Substitutions in a minibinder against sarcosine oxidase subunit gamma

The target was sarcosine oxidase subunit gamma from Sphingomonadaceae, or possibly one domain of it.

Target sequence: MTFDLSIIRLSVDLARHPELKSPLECCFNIRLPDFGELHGDTSTCLGLRASRCDWLLLGSASEMAGRVSGMRAQLAGAPAIITDVSDSFVAVHNVDSVQLATHSAVLLRGDEARPMQIGQVDVMAFCQRGLVTILIPRSYRGAPCWQDLTHKRQ

Starting binder sequence: SELEDYLYEYAEEVVRQLLKKSNKMAKNFASAREIMKKKVKEKGIEPTEEEFEKLFEENFYEAWWHVRFH

The two are predicted to dock like this:
């Protein structure tokens, strides 16, 4: 089975619309995390807070398609926006956290997520259960700076 | 809190202004820290360093991602 990672950007101003938090959490079966936190798992739905009103929700294409469909049915007209950004990013898995810190001055230790910059490229990095992943803008997927992070000695 | 509200308000504008001069996140992080610390102090708020740093970091990184990817 080929795993296709789906990345969905959920945009909602929960300060202005706090009543949307519980329905959205139900639709995606996840607590919407605060900055730096991770909730869930990519096998179902992993969430991280990317910016003030945006979360990135990651999971399999089939799982996420169903959840988005459910949200659109249940929350039609609500001021919450779903954008499929799967084609905007490439996930690089099994990143060495020490090598990442060399380039970013940030050591990811626990379950956390944060924006950072590597070789002048803005990325989202997250660590879960000691496994580090970075989301790279797809236009930069061929840049040489990624080679140091995943397969430095070969 | 009032500190959190001001840092939220300031962060995006500060990031946008700093990006006019440099796209280096680490440099802009350091500059934004000093700018936003001064702005908070001008409002008469004197947070502990720990209170300020935590909220500053969160607001800076969230504003950075927003400005760079919107």

Each binding outcome is a prediction from a modelled interface, so structures and outcomes alike were computed rather than measured.

In the presence of E62D+R68N, predicted binding to the target fell sharply. Both positions lay in binder helix 3, where E62 had formed a salt bridge with target R49 and rested against F35, S51 and R52, while binder R68 had paired with target D122. Aspartate has a shorter reach than glutamate and asparagine has no charge, so both pairings may have suffered, but the variant could not be placed reliably on the target. The starting design was retained.

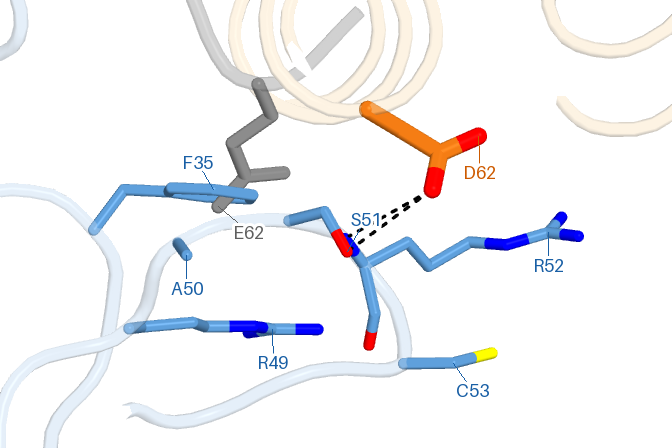
E62D beside target F35, R49, S51 and R52, with the old side chain gray, the new one orange and target residues blue. In every panel, a dashed line is a polar contact in that particular model; only those that persist from model to model count as bonds in the text.

When M25S+N59W was introduced into the starting design, predicted binding declined steeply. M25, in binder helix 2, had lain against target M116 and Q117, whereas N59, in helix 3, had only grazed target R52. No dependable complex emerged. Serine may have given up useful nonpolar contact, or tryptophan may have been too bulky, and neither was kept.

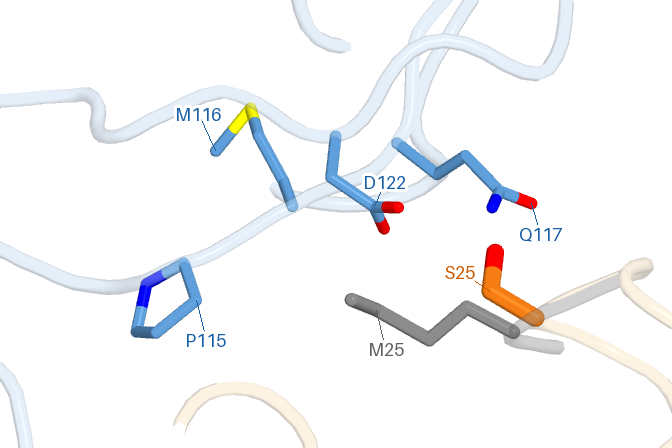
M25S near target P115, M116 and Q117, with the variant laid onto the earlier design's pose.

The W64Y mutant was expected to bind far less avidly than the starting design and was set aside. W64, in binder helix 3, had both leaned on target D122 and hydrogen-bonded to it. Tyrosine is also an aromatic hydrogen-bond donor, yet it left the binding mode uncertain, which suggested that the size and geometry of the indole ring mattered.

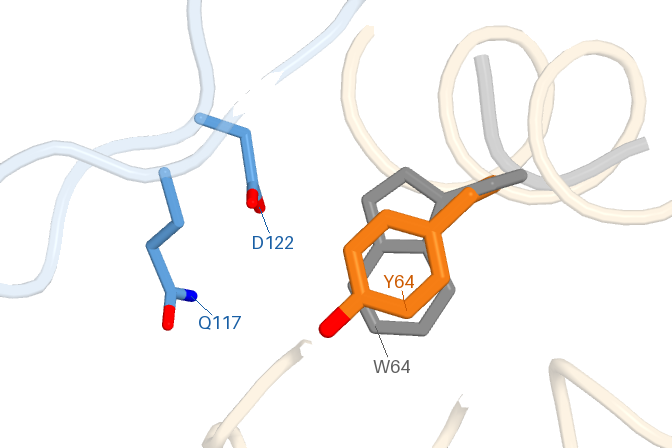
W64Y beside target Q117 and D122.

With N59F+F69L present, modelled binding was greatly diminished, and the pair was dropped. F69, near the end of binder helix 3, had touched target F89, D122 and P137, but no trustworthy placement showed what leucine did there. This was the second poor result with an aromatic residue at binder position 59, although each time another substitution could have been responsible.

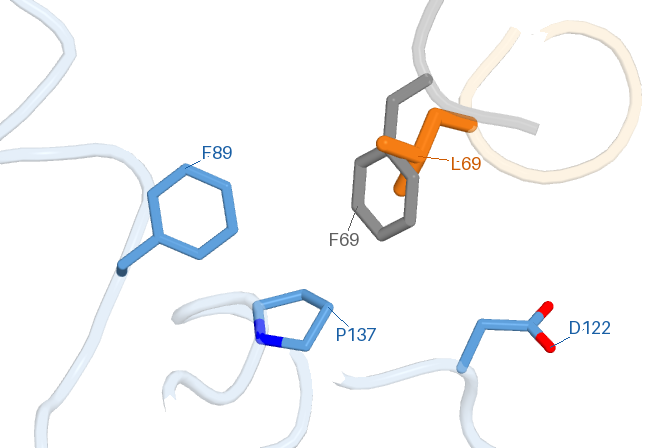
F69L beside target F89, D122 and P137.

When Y8W+F69M was introduced into the starting design, predicted binding improved, and this variant became the best design so far. In binder helix 1, W8 lay against target R52 as tyrosine had, and its broader ring may have offered more surface to the flat end of the arginine. Binder M69 touched only F89 of the three target residues that phenylalanine had reached. Neither substitution was tested alone, so the credit could not be divided.

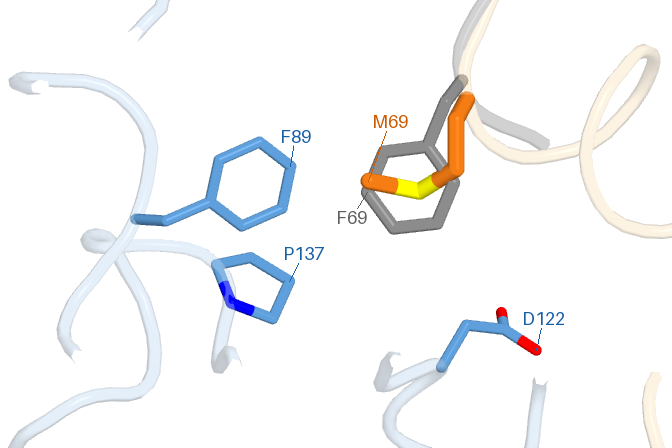
F69M with target F89, D122 and P137.

The E57F+E58I mutant was predicted to bind about as well as the best design so far and was not adopted. In binder helix 3, position 57 traded a salt bridge with target R114 for packing against F35 and R114, while position 58 stayed in contact with target F35. The added nonpolar contact may have roughly repaid the lost charge pair.

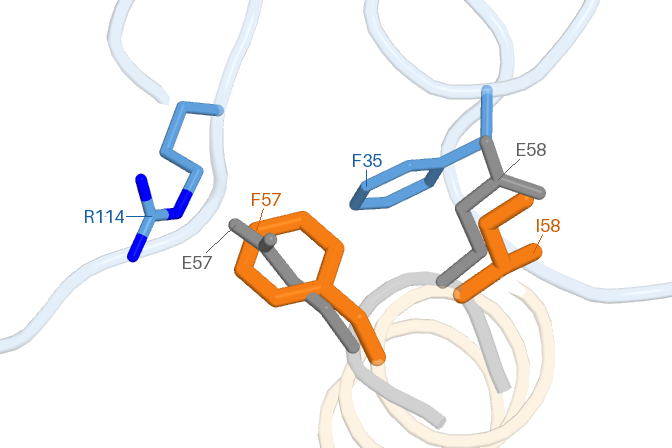
E57F+E58I beside target F35 and R114.

In the presence of W8L+H66Y, computed binding appeared essentially unaffected, so the binder kept W8 and H66. Leucine still lay against target R52, suggesting that a ring was not essential there. In binder helix 3, Y66 merely brushed target S51 and D54, much as histidine had brushed S51. Binder M69 also shifted from target F89 to D122, and binder H70 lost its hydrogen bond to target D54, with no evident net cost.

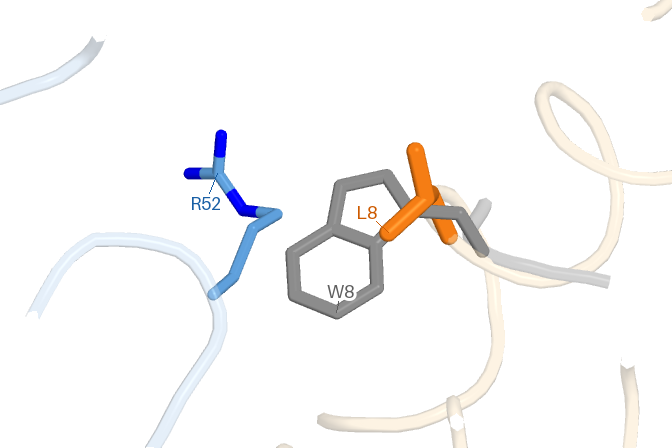
W8L beside target R52.

When Y61Q was introduced into the best design so far, predicted binding held steady. Glutamine at this helix 3 position preserved tyrosine's contacts with target F35 and P115 and its hydrogen bond to R114, though not the packing against that arginine. The salt bridge to R114 passed from binder E57 to E58, E57 paired with target R109, and binder W64 lost its packing against target D122. The preserved contacts may have mattered more than the ring itself, but with no gain Y61 stayed.

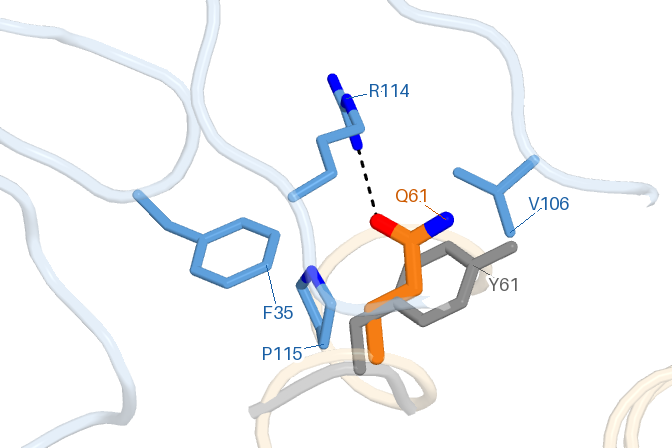
Y61Q among target F35, V106, R114 and P115.

The N23S mutant was expected to bind much as the best design so far did, and it was not carried forward. Both residues in this binder loop made a backbone hydrogen bond to target Q117. A bond made through the main chain can survive a change of side chain, which probably explained the tolerance.

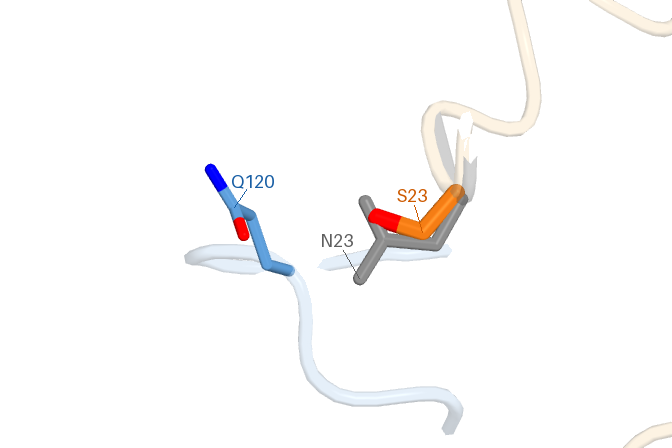
N23S near target Q120.

With E58D+Y61W present, predicted binding was much weaker, and both substitutions were discarded. Binder D58 still touched target F35, but W61 lay against target G36, R114 and P115, without tyrosine's F35 contact or its hydrogen bond to R114. Binder E62 also lost its salt bridge to target R49. The larger ring may have fitted poorly, since it gave up interactions that glutamine had preserved, although D58 could have contributed.

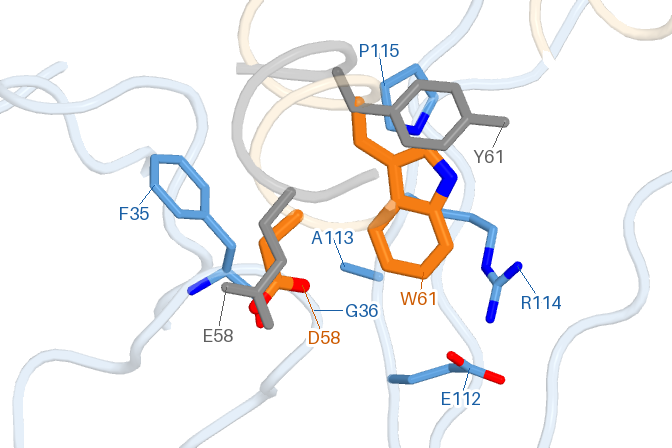
E58D+Y61W among target F35, G36, R114 and P115.

When E4D was introduced, predicted binding improved, giving a new best design so far. E4, in binder helix 1, had made no lasting contact with the target, whereas D4 formed both a salt bridge and a backbone hydrogen bond with R52 in a target loop. The charge was unchanged, so the benefit probably came from the shorter side chain holding its carboxylate in a more useful place.

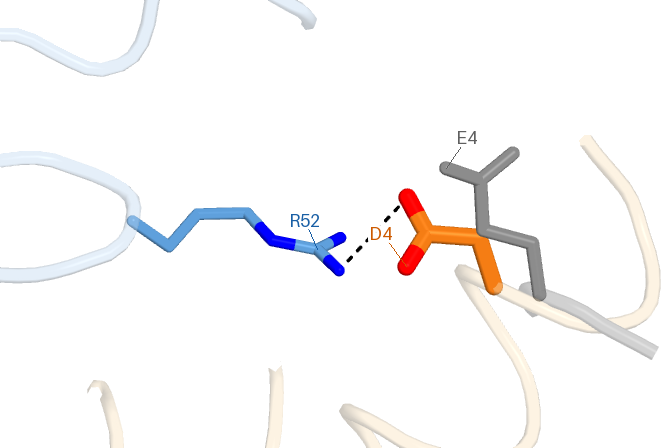
E4D beside target R52.

The E62V mutant was predicted to bind far less avidly than the best design so far and was rejected. Valine touched target F35, S51 and R52 but could not replace glutamate's salt bridge to R49. The losses extended to binder helix 1, where D4 gave up both of its bonds to target R52 and D5 lost a salt bridge to the same arginine. A short, branched side chain may have left R49 unattended while disturbing the fit around R52.

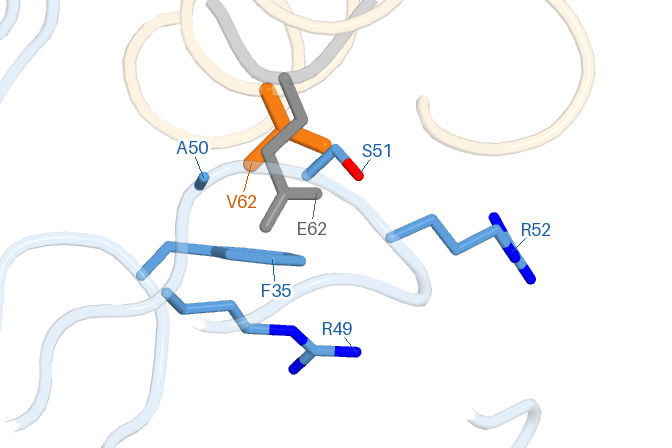
E62V among target F35, R49, S51 and R52.

In the presence of D5Q+E62M, modelled binding was enhanced, and the pair joined the best design so far. Binder Q5 made no stable target contact in place of the salt bridge to R52, and binder D4 lost its backbone hydrogen bond. M62 kept the contacts with target F35 and S51 and lay against R49 instead of pairing with its charge. Binder M25 also gained target P115, while M69 moved from target F89 to D122. The R49 salt bridge thus appeared dispensable, perhaps because a long, flexible side chain could still reach the arginine, although methionine's contribution was not isolated.

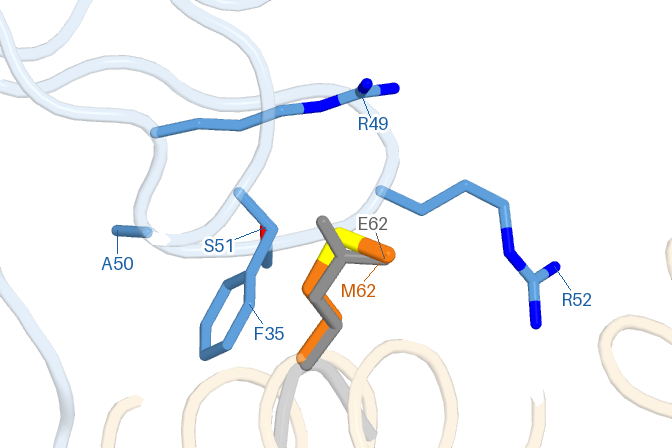
E62M among target F35, R49, S51 and R52.

When M62V+R68V was introduced into the best design so far, predicted binding declined sharply, with no reliable bound arrangement, and the pair was dropped. Valine had already fared badly at binder position 62, and at position 68 it removed the charge that had paired with target D122. Either change might have accounted for the loss.

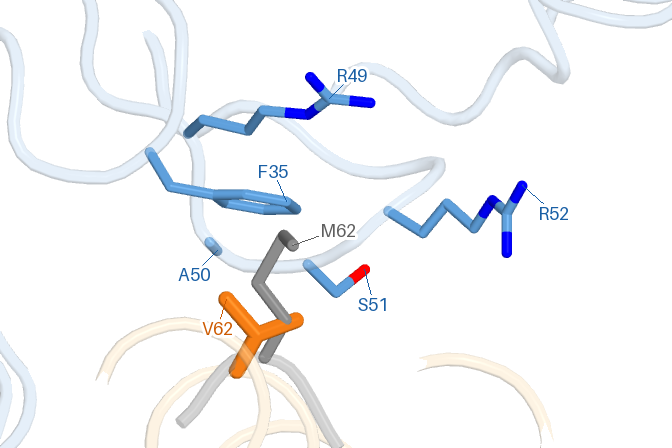
M62V beside target F35, R49 and S51.

The Y61D+M69F mutant was expected to bind less avidly than the best design so far and was not kept. Binder D61 still touched target F35 and P115 and formed a salt bridge with R114, while F69 again reached target F89 and P137 as well as D122. However, binder M25 lost target P115, and binder M62 lost target R49. These losses elsewhere may have outweighed contacts that looked attractive locally.

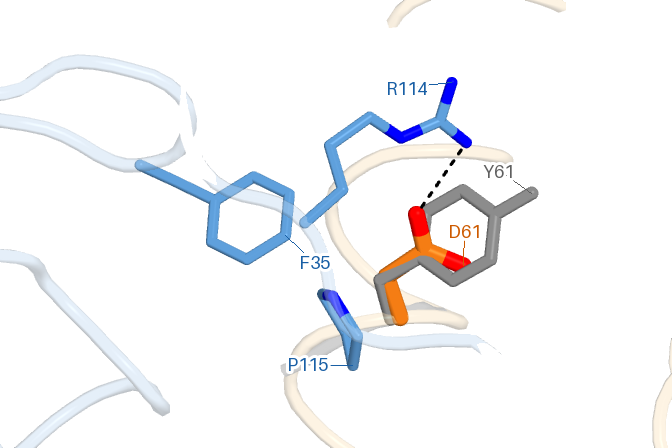
Y61D beside target F35, R114 and P115.

With M25S+M69K present, computed binding was greatly diminished, so both methionines stayed. Binder M25 had covered target P115, M116 and Q117, and M69 had rested on target D122. Lysine could in principle pair with that aspartate, but the complex was too uncertain to show it. Serine at position 25 had now appeared in two large losses, consistent with a need for nonpolar bulk, though never on its own.

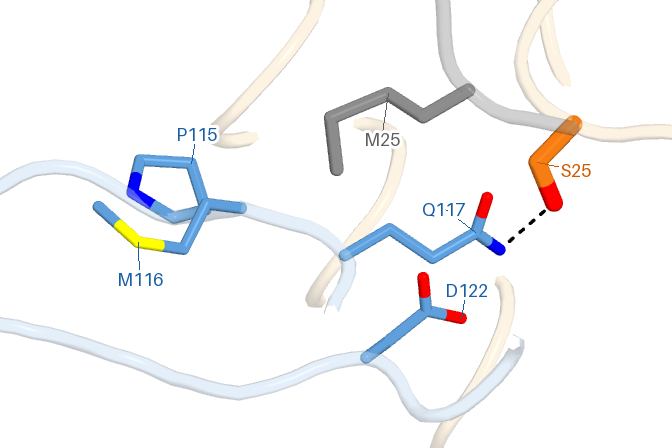
M25S with target P115, M116, Q117 and D122.

When M25Y+M62Y was introduced, predicted binding fell far below that of the best design so far, which was retained. The two binder methionines had fitted against target P115, M116 and Q117 and against F35, R49 and S51, respectively. Rigid rings may have been unable to follow those surfaces, but without a credible placement the contacts could not explain the result.

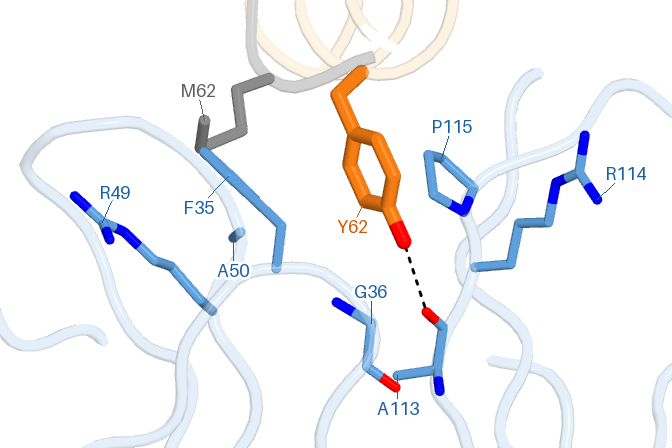
M62Y among target F35, R49, R114 and P115.

The best design overall carried E4D+D5Q+Y8W+E62M+F69M. It was predicted to bind far better than the starting design, and its interface was modelled with confidence.

Final binder sequence: SELDQYLWEYAEEVVRQLLKKSNKMAKNFASAREIMKKKVKEKGIEPTEEEFEKLFEENFYMAWWHVRMH

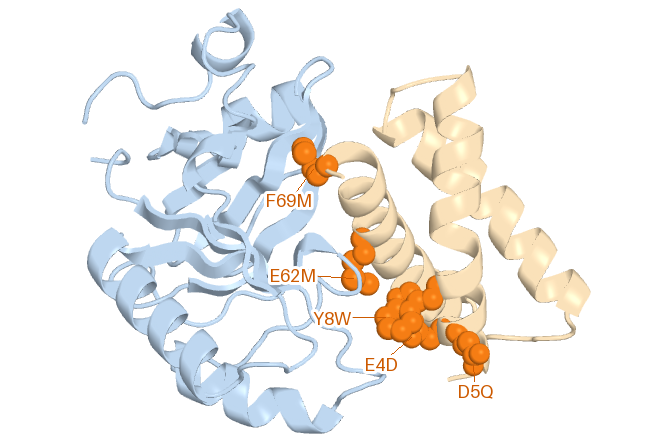
The whole final complex, with the target pale blue, the binder pale orange and side chains that differ from the start as orange spheres.

Taken together, the predictions favored an interface carried mainly by binder helix 3. Its W65, never varied, lay against target A50, F89, P115, V123 and M124. Target D122 was met by the binder's indole at position 64, positive arginine at 68 and methionine at 69. Around target F35, the favored designs had a long, unbranched side chain at binder position 62 that reached target R49, and tyrosine or glutamine at 61 that touched target F35 and P115 while hydrogen-bonding to R114. Outside that helix, the predictions favored binder M25 against target P115 to Q117, with an aspartate at binder position 4 and a sizeable nonpolar side chain at 8 near target R52. Binder positions 23, 57, 58 and 66 tolerated some change without gain.

The predictions most clearly disfavored tyrosine at binder position 64 and valine at 62, each tested alone. On the less certain evidence of paired substitutions, they also argued against replacing M25 or R68, placing aromatic residues at 59, using tryptophan or aspartate at 61, using aspartate or tyrosine at 62, and putting leucine or lysine at 69.